Designing a nanobody against a DHH family phosphoesterase

The target, a DHH family phosphoesterase or possibly one domain of it: MEKPERKKELENIYVVCGEDFIDDKIIGAVSTILSTSLPNPEKPLIAYAEVKEEGLAKISARTIDTVTYKGVNLGEIMQVAAEKCQGNGGGHNVAAGAQVPLDKIEDFLKIVNDLVGKQLKGENSGS

The starting nanobody: EVQLVESGGGLVQPGGSLRLSCAASGYSISFLEMGWYRQAPGKGREFVAAIDVLGGTFHADSVKGRFTISRDNSKNTVYLQMNSLRAEDTAVYYCAAGGGIWFGPSYWGQGTQVTVSS

This is the structural model for those sequences.
């Protein structure tokens, strides 16, 4: 699990790439466990598994209630970001998921980071 | 490799109760996020409930307070206790496992029918 570029910290989120060590069956469990030990618990965790035979990234996202009280809704973020990347997403405000083409994962993560930042500033992406 | 077998469905009157079970094999559910979905005739499959590996539970608003998901890792089994059943709860109920259980579970059971009819 521990390689230099598997864990990244962006401005508004943590990112964990599962690569060959974390397959899609356990990506949700990994994100749940890792979310309890983040250096800054008020930054959401975005973890993903690569499903190379399908050409997909499967994403699991976690945060805590404190962050959602500041306006963050991970279900909405996963839905919006995934749709911009030819994928699908959704879920709950503290726990959500998505699936995007694997070659869109970098764009997806950038969009998620930006959306978290906007929601924290009170810029909702609703209607 | 992960196989899920649901049981406990049946015919019940409104206001009644059922307990669904999902027996897993091929992998320990202690490492999996687990959930229940349902599908009424002519509709899409909808989220019902989920339980994470730390015991956190989540329920759809339509069932909150009436349904309770639980797990017993020693029996490799997940349960859905359904109380105060209504006609709109009539559906095939599917156990789901792995992936992001909220979106895109990796494994599905074959389903068990729940029918709520007076």
């Amino acid at each position: 699990m521990e390689k230099p570029e598997r864990k990244k910290e962006l401005e508004n989120i943590y990112v964990v790439c599962g690569e060959d060590f974390i397959d899609d069956k356990i990506i949700g469990a990994v994100s749940t466990i890792l979310s309890t030990s983040l250096p800054n618990p008020e930054k959401p965790l975005i973890a993903y598994a690569e499903v190379k035979e399908e050409g997909l990234a499967k994403i699991s996202a976690r945060t805590i209630d404190t962050v959602t009280y500041k306006g963050v809704n991970l279900g909405e973020i996963m839905q919006v970001a995934a749709e911009k990347c030819q994928g699908n997403g959704g879920g709950h405000n503290v726990a959500a998921g998505a699936q995007v083409p694997l070659d869109k994962i970098e764009d997806f993560l950038k969009i998620v980071n930006d959306l978290v930042g906007k929601q924290l500033k009170g810029e909702n992406s609703g209607s | 490799e992960v196989q899920l077998v649901e049981s406990g469905g049946g015919l019940v009157q409104p206001g009644g109760s059922l307990r669904l079970s999902c027996a897993a094999s091929g992998y320990s559910i202690s490492f999996l996020e687990m959930g229940w979905y349902r599908q009424a005739p002519g509709k899409g499959r909808e989220f019902v409930a989920a339980i994470d590996v730390l015991g956190g539970t989540f329920h759809a608003d339509s069932v909150k307070g009436r349904f309770t998901i639980s797990r017993d890792n020693s029996k490799n089994t997940v349960y859905l206790q359904m109380n105060s059943l209504r006609a709109e709860d009539t559906a095939v109920y599917y156990c789901a496992a792995g992936g992001g259980i909220w979106f895109g579970p990796s494994y599905w059971g074959q389903g068990t029918q729940v029918t709520v009819s007076s």

Residues are numbered sequentially along each chain, not by an antibody scheme. Every structure and every effect on binding described here comes from computer prediction, not from experiment.

The site has three parts. A target loop carrying Asp24, Lys25 and Ile26 meets the nanobody's N-terminus, CDR1 and CDR3. The helix that follows, with Gly28, Ala29, Thr32 and Ile33, faces CDR1 and CDR2. Beside it, strands bearing Lys58, Arg62 and a glycine- and alanine-rich stretch from Asn88 to Gln99 lie mostly against CDR3. Each candidate alters the nanobody and is compared with the current lead, which at first is the starting design.

Candidate 1. Changing phenylalanine 103 to lysine, in CDR3, gives a design that underperforms badly in silico. The phenyl ring lies across the target's Asn88, Gly89, Gly97 and Ala98, whereas the lysine variant cannot be placed reliably on the target. Such small residues leave a surface made largely of backbone, which probably offers a positive charge little in return for its lost water.

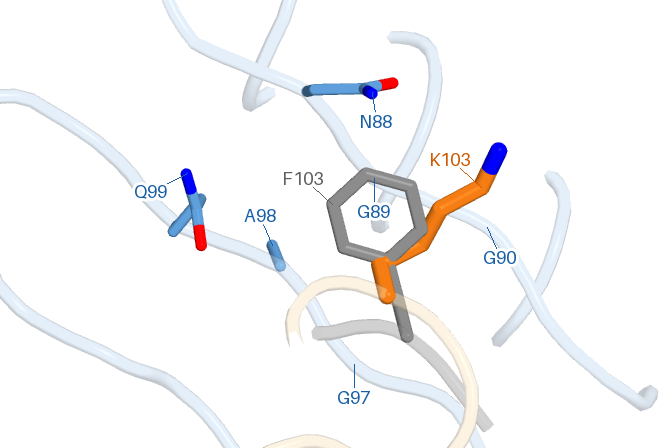
Phenylalanine 103 to lysine near target Asn88, Gly89, Gly97 and Ala98, with the old side chain gray, the new one orange and the target's residues blue. Only one of the repeated predictions is pictured each time, with dashes for its possible hydrogen bonds; a bond that most other predictions lack is treated as absent in the text.

Candidate 2. With leucine 54 to threonine, in CDR2, the design underperforms the current lead in silico. Leucine rests against Thr32 of the target helix, while threonine only grazes it. The shorter, more polar side chain seems to cover this part of the helix less well.

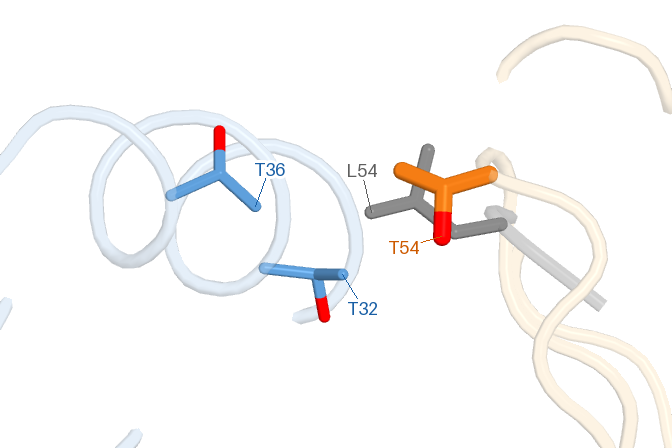
Leucine 54 to threonine beside target Thr32 and Thr36.

Candidate 3. Two CDR3 changes, glycine 99 to phenylalanine and glycine 104 to lysine, together underperform by a wide margin in silico. Gly99 makes backbone-to-backbone hydrogen bonds with the target's Asp24, Lys25 and Gly28; Phe99 instead contacts Ile27, Lys58 and Ile59. Position 104 stays peripheral, moving from the target's Lys58 toward Asn88 and Gln99. Elsewhere, the nanobody's Phe47 and Leu54 pick up target His92 and Ile33 respectively, but its Tyr107 leaves target Lys25. The new contacts may be poor compensation for a close backbone fit, although neither change is tested alone.

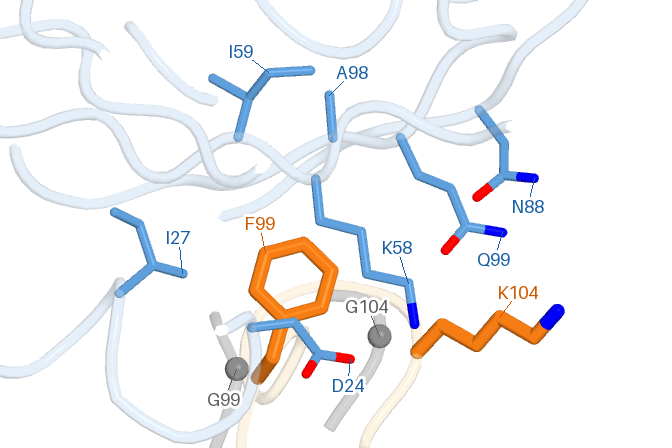
Glycine 99 to phenylalanine and glycine 104 to lysine, with target Asp24, Ile27, Lys58, Ile59, Asn88 and Gln99.

Candidate 4. Serine 106 to leucine, also in CDR3, underperforms sharply in silico. The serine hydrogen-bonds to the target's Asp24, whereas leucine simply lies against Asp24 and Lys25. A hydrocarbon side chain cannot donate a hydrogen bond, so it likely shields the carboxylate from water without supplying a partner.

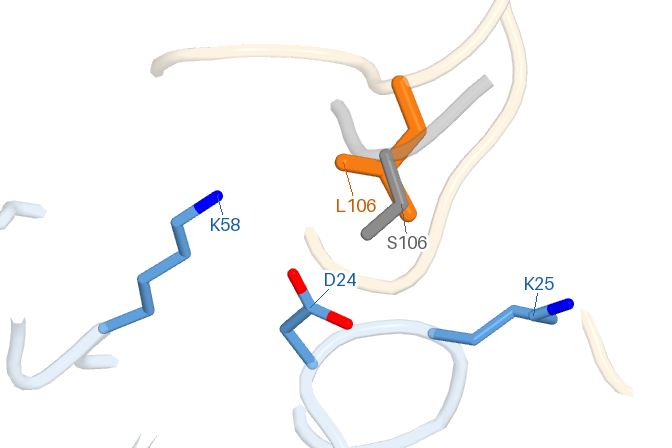
Serine 106 to leucine near target Asp24, Lys25 and Lys58.

Candidate 5. Pairing leucine 54 to alanine with glycine 99 to aspartate produces a design that greatly underperforms in silico. No dependable complex emerges to compare with the lead, where Leu54 covers target Thr32 and Gly99 bonds to the target backbone. Alanine has little reach, and aspartate adds bulk and negative charge close to the target's Asp24. Either could be responsible.

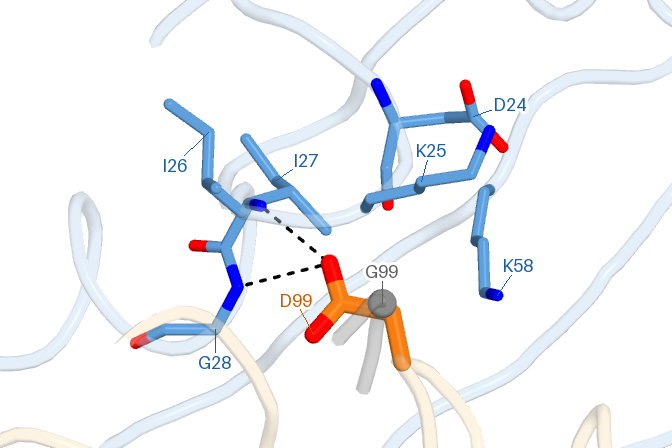
Glycine 99 to aspartate, with target Asp24, Lys25, Ile26, Ile27, Gly28 and Lys58.

Candidate 6. The CDR1 change tyrosine 27 to phenylalanine underperforms in silico. Tyrosine leans on the target's Lys25 and Ile26, but phenylalanine keeps no consistent contact. The nanobody's Ser106 also settles against target Lys25, and its Phe103 loses target Ala98. Removing a single hydroxyl thus seems to shift the modelled fit well beyond position 27, though which shift matters is unclear.

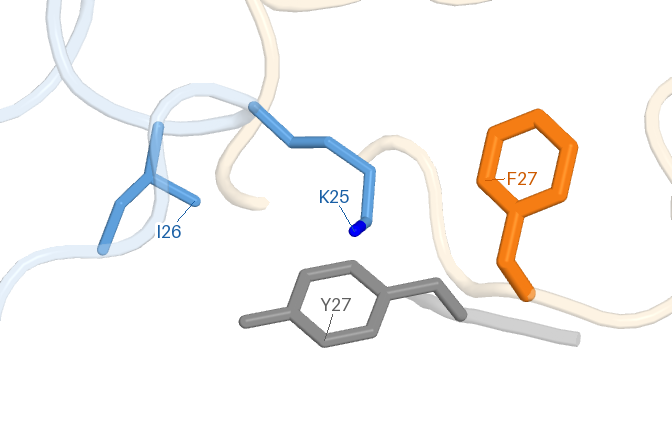
Tyrosine 27 to phenylalanine beside target Lys25 and Ile26.

Candidate 7. For phenylalanine 31 to leucine, in CDR1, the in silico result is essentially level with the current lead. Both side chains just brush the target's Ile26 and Ala29, so the ring probably contributes little at this edge of the interface. The lead keeps its phenylalanine.

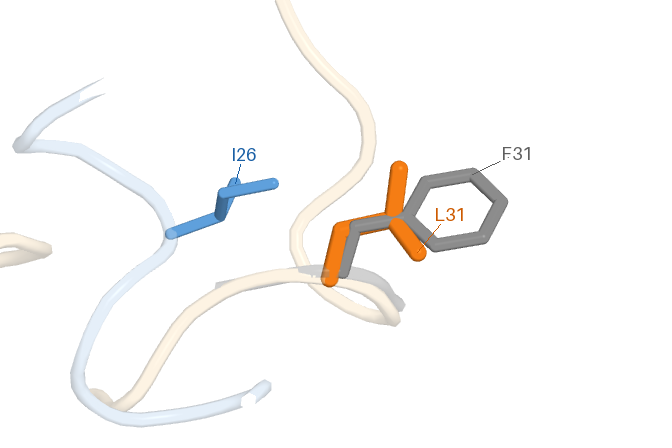
Phenylalanine 31 to leucine next to target Ile26.

Candidate 8. Changing glutamate 33 to serine, in CDR1, makes the design underperform severely in silico. The glutamate lies along the target's Gly28 and Ala29, hydrogen-bonds to Thr32 and forms a salt bridge with Arg62. With serine, the prediction finds no convincing binding arrangement. Serine is short and uncharged, and since this change stands alone, it is good evidence that the glutamate anchors the modelled interface.

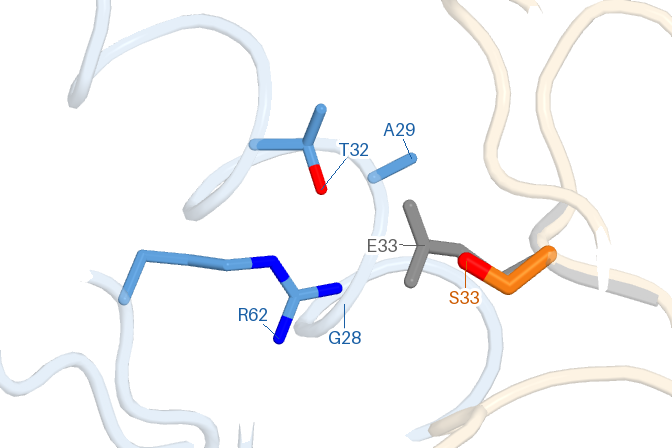
Glutamate 33 to serine, overlaid on the earlier design's pose, with target Gly28, Ala29, Thr32 and Arg62.

Candidate 9. Glycine 98 to serine and tyrosine 107 to leucine, both in CDR3, jointly underperform by a long way in silico. In the lead, Gly98 skims the target's Asp24 and Lys25, and Tyr107 lies against Lys25; the variant's placement is uncertain. Serine might crowd the loop, or leucine might be a poor substitute for a flat ring alongside the lysine chain. The pair does not separate these possibilities.

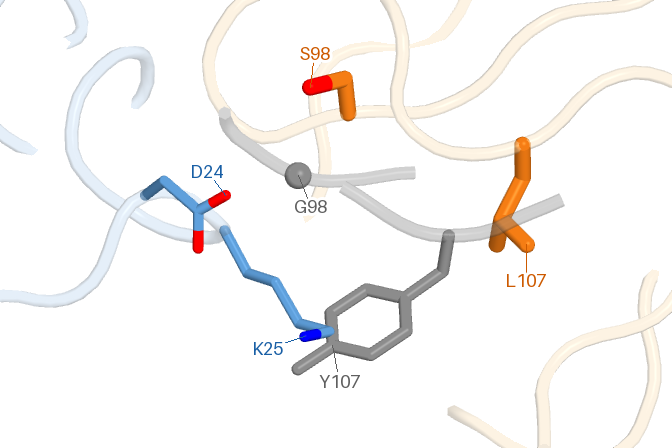
Glycine 98 to serine and tyrosine 107 to leucine around target Asp24 and Lys25.

Candidate 10. Changing phenylalanine 103 to valine gives a design that outperforms the current lead in silico. Valine keeps the contacts with the target's Asn88, Gly89, Gly97 and Ala98 and adds Gly90. A compact nonpolar group may sit more snugly on these strands than a ring, without the charge that lysine brings. The nanobody's Glu33 loses its hydrogen bond to target Thr32 but retains the Arg62 salt bridge, suggesting that the hydrogen bond is the more dispensable of the two. The Val103 design becomes the current lead.

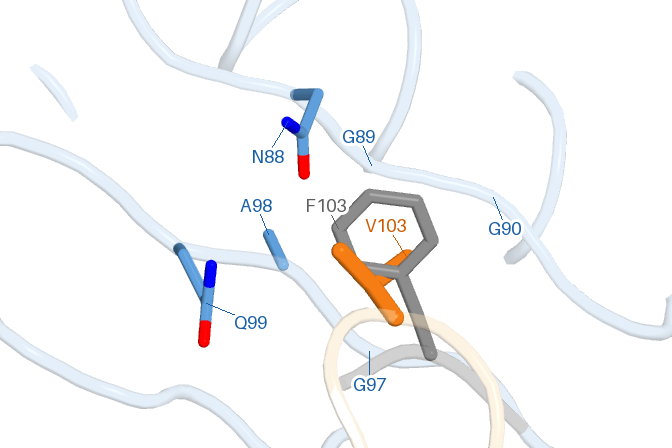
Phenylalanine 103 to valine, with target Asn88, Gly89, Gly90, Gly97, Ala98 and Gln99.

Candidate 11. Leucine 54 to methionine, combined with valine 103 to isoleucine, underperforms the new lead in silico. Methionine keeps target Thr32 and extends to Thr36, while isoleucine keeps valine's partners and adds target Gln99. These contacts do not explain the decline, and it cannot be assigned to either change. Touching more residues need not improve predicted binding.

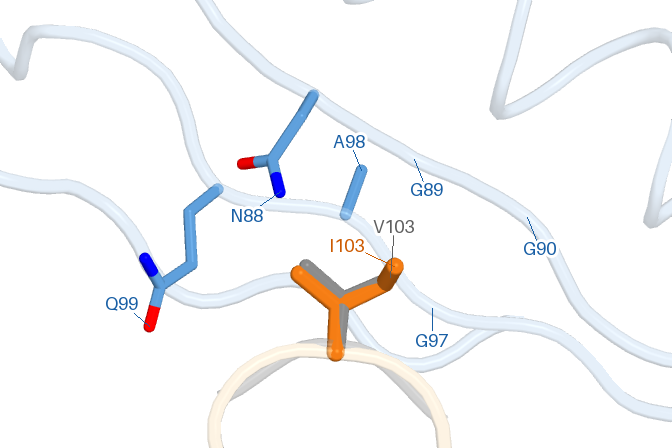
Valine 103 to isoleucine, with target Asn88, Gly89, Gly90, Gly97, Ala98 and Gln99.

Candidate 12. Tyrosine 27 to aspartate performs about the same as the current lead in silico. The contacts with the target's Lys25 and Ile26 disappear, and aspartate forms no lasting replacement despite the nearby positive charge. Phenylalanine also loses these contacts and fares worse against the earlier lead, so contact loss alone cannot account for both results. Tyr27 stays, but it does not appear essential.

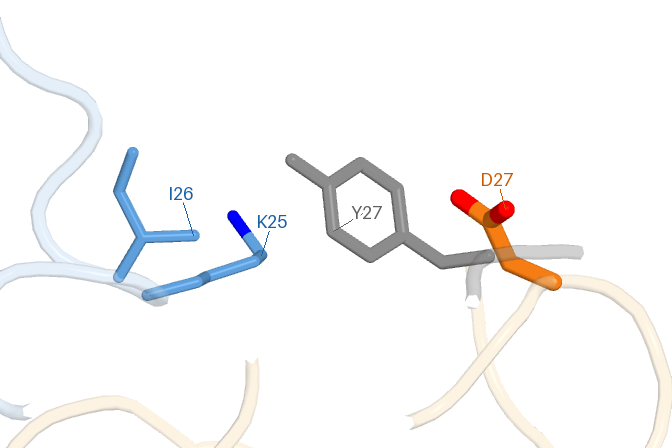
Tyrosine 27 to aspartate beside target Lys25 and Ile26.

Candidate 13. A design carrying tryptophan 102 to arginine and glycine 104 to asparagine, both in CDR3, underperforms heavily in silico. In the lead, Trp102 spreads over the target's Gly91, His92, Ala95 and Ala96, while Gly104 only just reaches Lys58 and Gln99. The variant yields no trustworthy complex. Replacing a broad ring with a flexible charged chain is a plausible cause, but the glycine may also be needed to shape the loop.

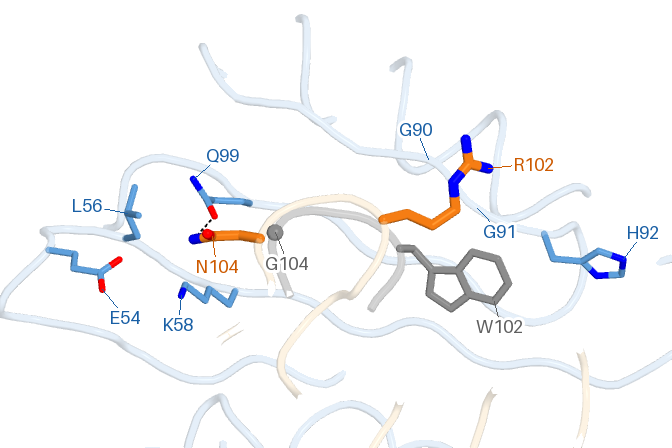
Tryptophan 102 to arginine and glycine 104 to asparagine, with target Lys58, Gly90, Gly91, His92 and Gln99.

Candidate 14. When tyrosine 27 to arginine accompanies glutamate 33 to isoleucine, the design again underperforms drastically in silico. The variant has no well-defined position on the target. Isoleucine cannot reproduce the glutamate's salt bridge to target Arg62, and arginine would put a positive charge near target Lys25, where tyrosine lay. Candidate 8 suggests that losing the glutamate could be enough, leaving the arginine's own effect unknown.

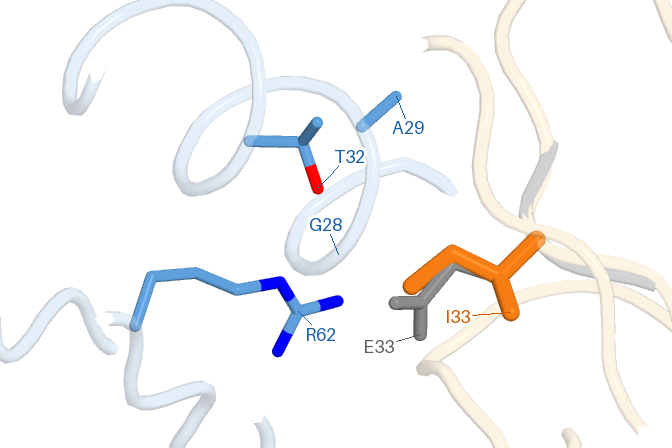
Glutamate 33 to isoleucine, overlaid on the earlier design's pose, with target Gly28, Ala29, Thr32 and Arg62.

Candidate 15. Phenylalanine 31 to histidine together with serine 106 to asparagine outperforms the current lead in silico. Histidine, like phenylalanine, only brushes the target's Ile26 and Ala29. Ser106 in the Val103 lead makes just glancing contact with the target's Asp24, Lys25 and Lys58, whereas Asn106 hydrogen-bonds to Asp24 and rests against Lys25. The longer amide may reach the carboxylate more readily, while offering a donor that leucine lacks. The contacts point toward position 106, but neither change is isolated. Both are carried into the current lead.

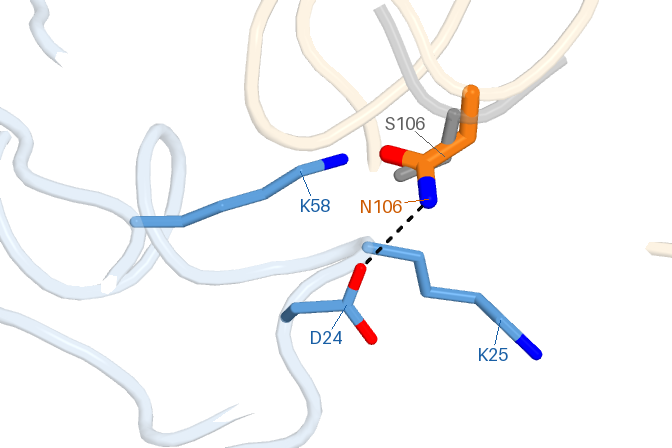
Serine 106 to asparagine near target Asp24, Lys25 and Lys58.

Candidate 16. The combination of phenylalanine 58 to lysine, in CDR2, and asparagine 106 to aspartate underperforms substantially in silico. In the lead, the nanobody's Phe58 covers the target's His92, Val94 and Ala95, and its Asn106 bonds to target Asp24. The variant cannot be positioned with any certainty. Lysine brings charge to a largely nonpolar patch, and aspartate turns a donor into a likely repulsive neighbour of Asp24, so both are suspects.

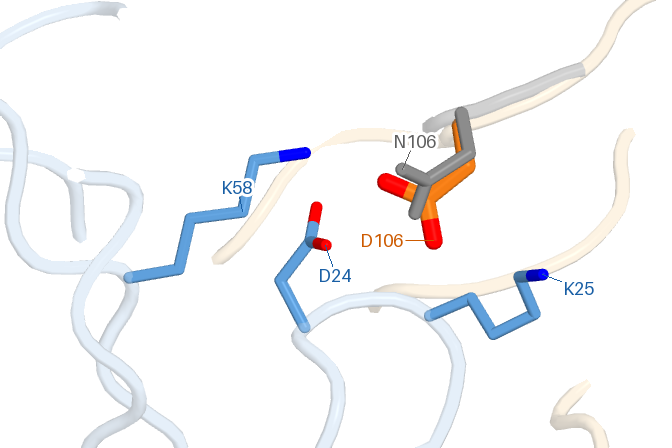
Asparagine 106 to aspartate, overlaid on the earlier design's pose, with target Asp24, Lys25 and Lys58.

Candidate 17. Leucine 32 to proline, in CDR1, underperforms the current lead dramatically in silico. Leucine sits against the target's Lys25, and with proline no credible complex is predicted. Proline removes a backbone NH and restricts the chain's shape, so it may disturb the neighbouring Glu33 as well as giving up leucine's contact.

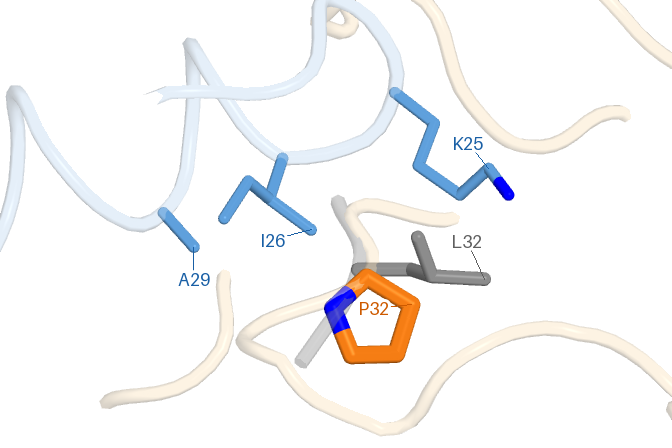
Leucine 32 to proline, overlaid on the earlier design's pose, with target Lys25, Ile26 and Ala29.

The best design overall is candidate 15, which differs from the start by phenylalanine 31 to histidine, phenylalanine 103 to valine and serine 106 to asparagine. It outperforms the starting nanobody by a large margin in silico, and its interface is predicted with confidence.

Its sequence: EVQLVESGGGLVQPGGSLRLSCAASGYSISHLEMGWYRQAPGKGREFVAAIDVLGGTFHADSVKGRFTISRDNSKNTVYLQMNSLRAEDTAVYYCAAGGGIWVGPNYWGQGTQVTVSS

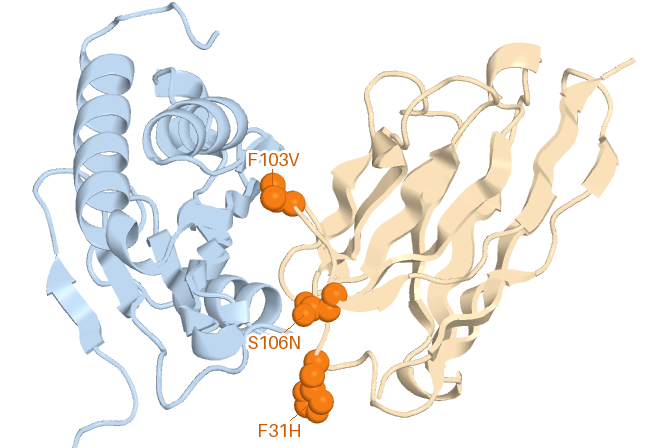
The whole final complex, with the target pale blue, the nanobody pale orange and the side chains that differ from the start as orange spheres.

Along the target's helix and at its Arg62, the predictions favor glutamate at nanobody position 33 for the salt bridge, with Asp52, Val53 and Leu54 gathered around target Thr32. On the glycine-rich strands they favor a compact nonpolar valine at 103. The best design also keeps the aromatic Trp102 and Phe58 over the region around target His92, though these two are only ever altered alongside other changes.

At the target's Asp24 and Lys25, the predictions favor a neutral hydrogen-bond donor such as asparagine at nanobody position 106. The best design retains Gly99 for close backbone contact, with Leu32 and Tyr107 against the target lysine. Positions 27 and 31 look more tolerant, although phenylalanine at 27 is disfavored.

The clearest things to avoid, by these predictions, are loss of the glutamate at 33, proline at 32, threonine at 54, lysine at 103 and leucine at 106. Replacing the CDR3 glycines at 98, 99 and 104, or putting charge at 58, 102 or 106, also looks risky, on the weaker evidence of paired changes.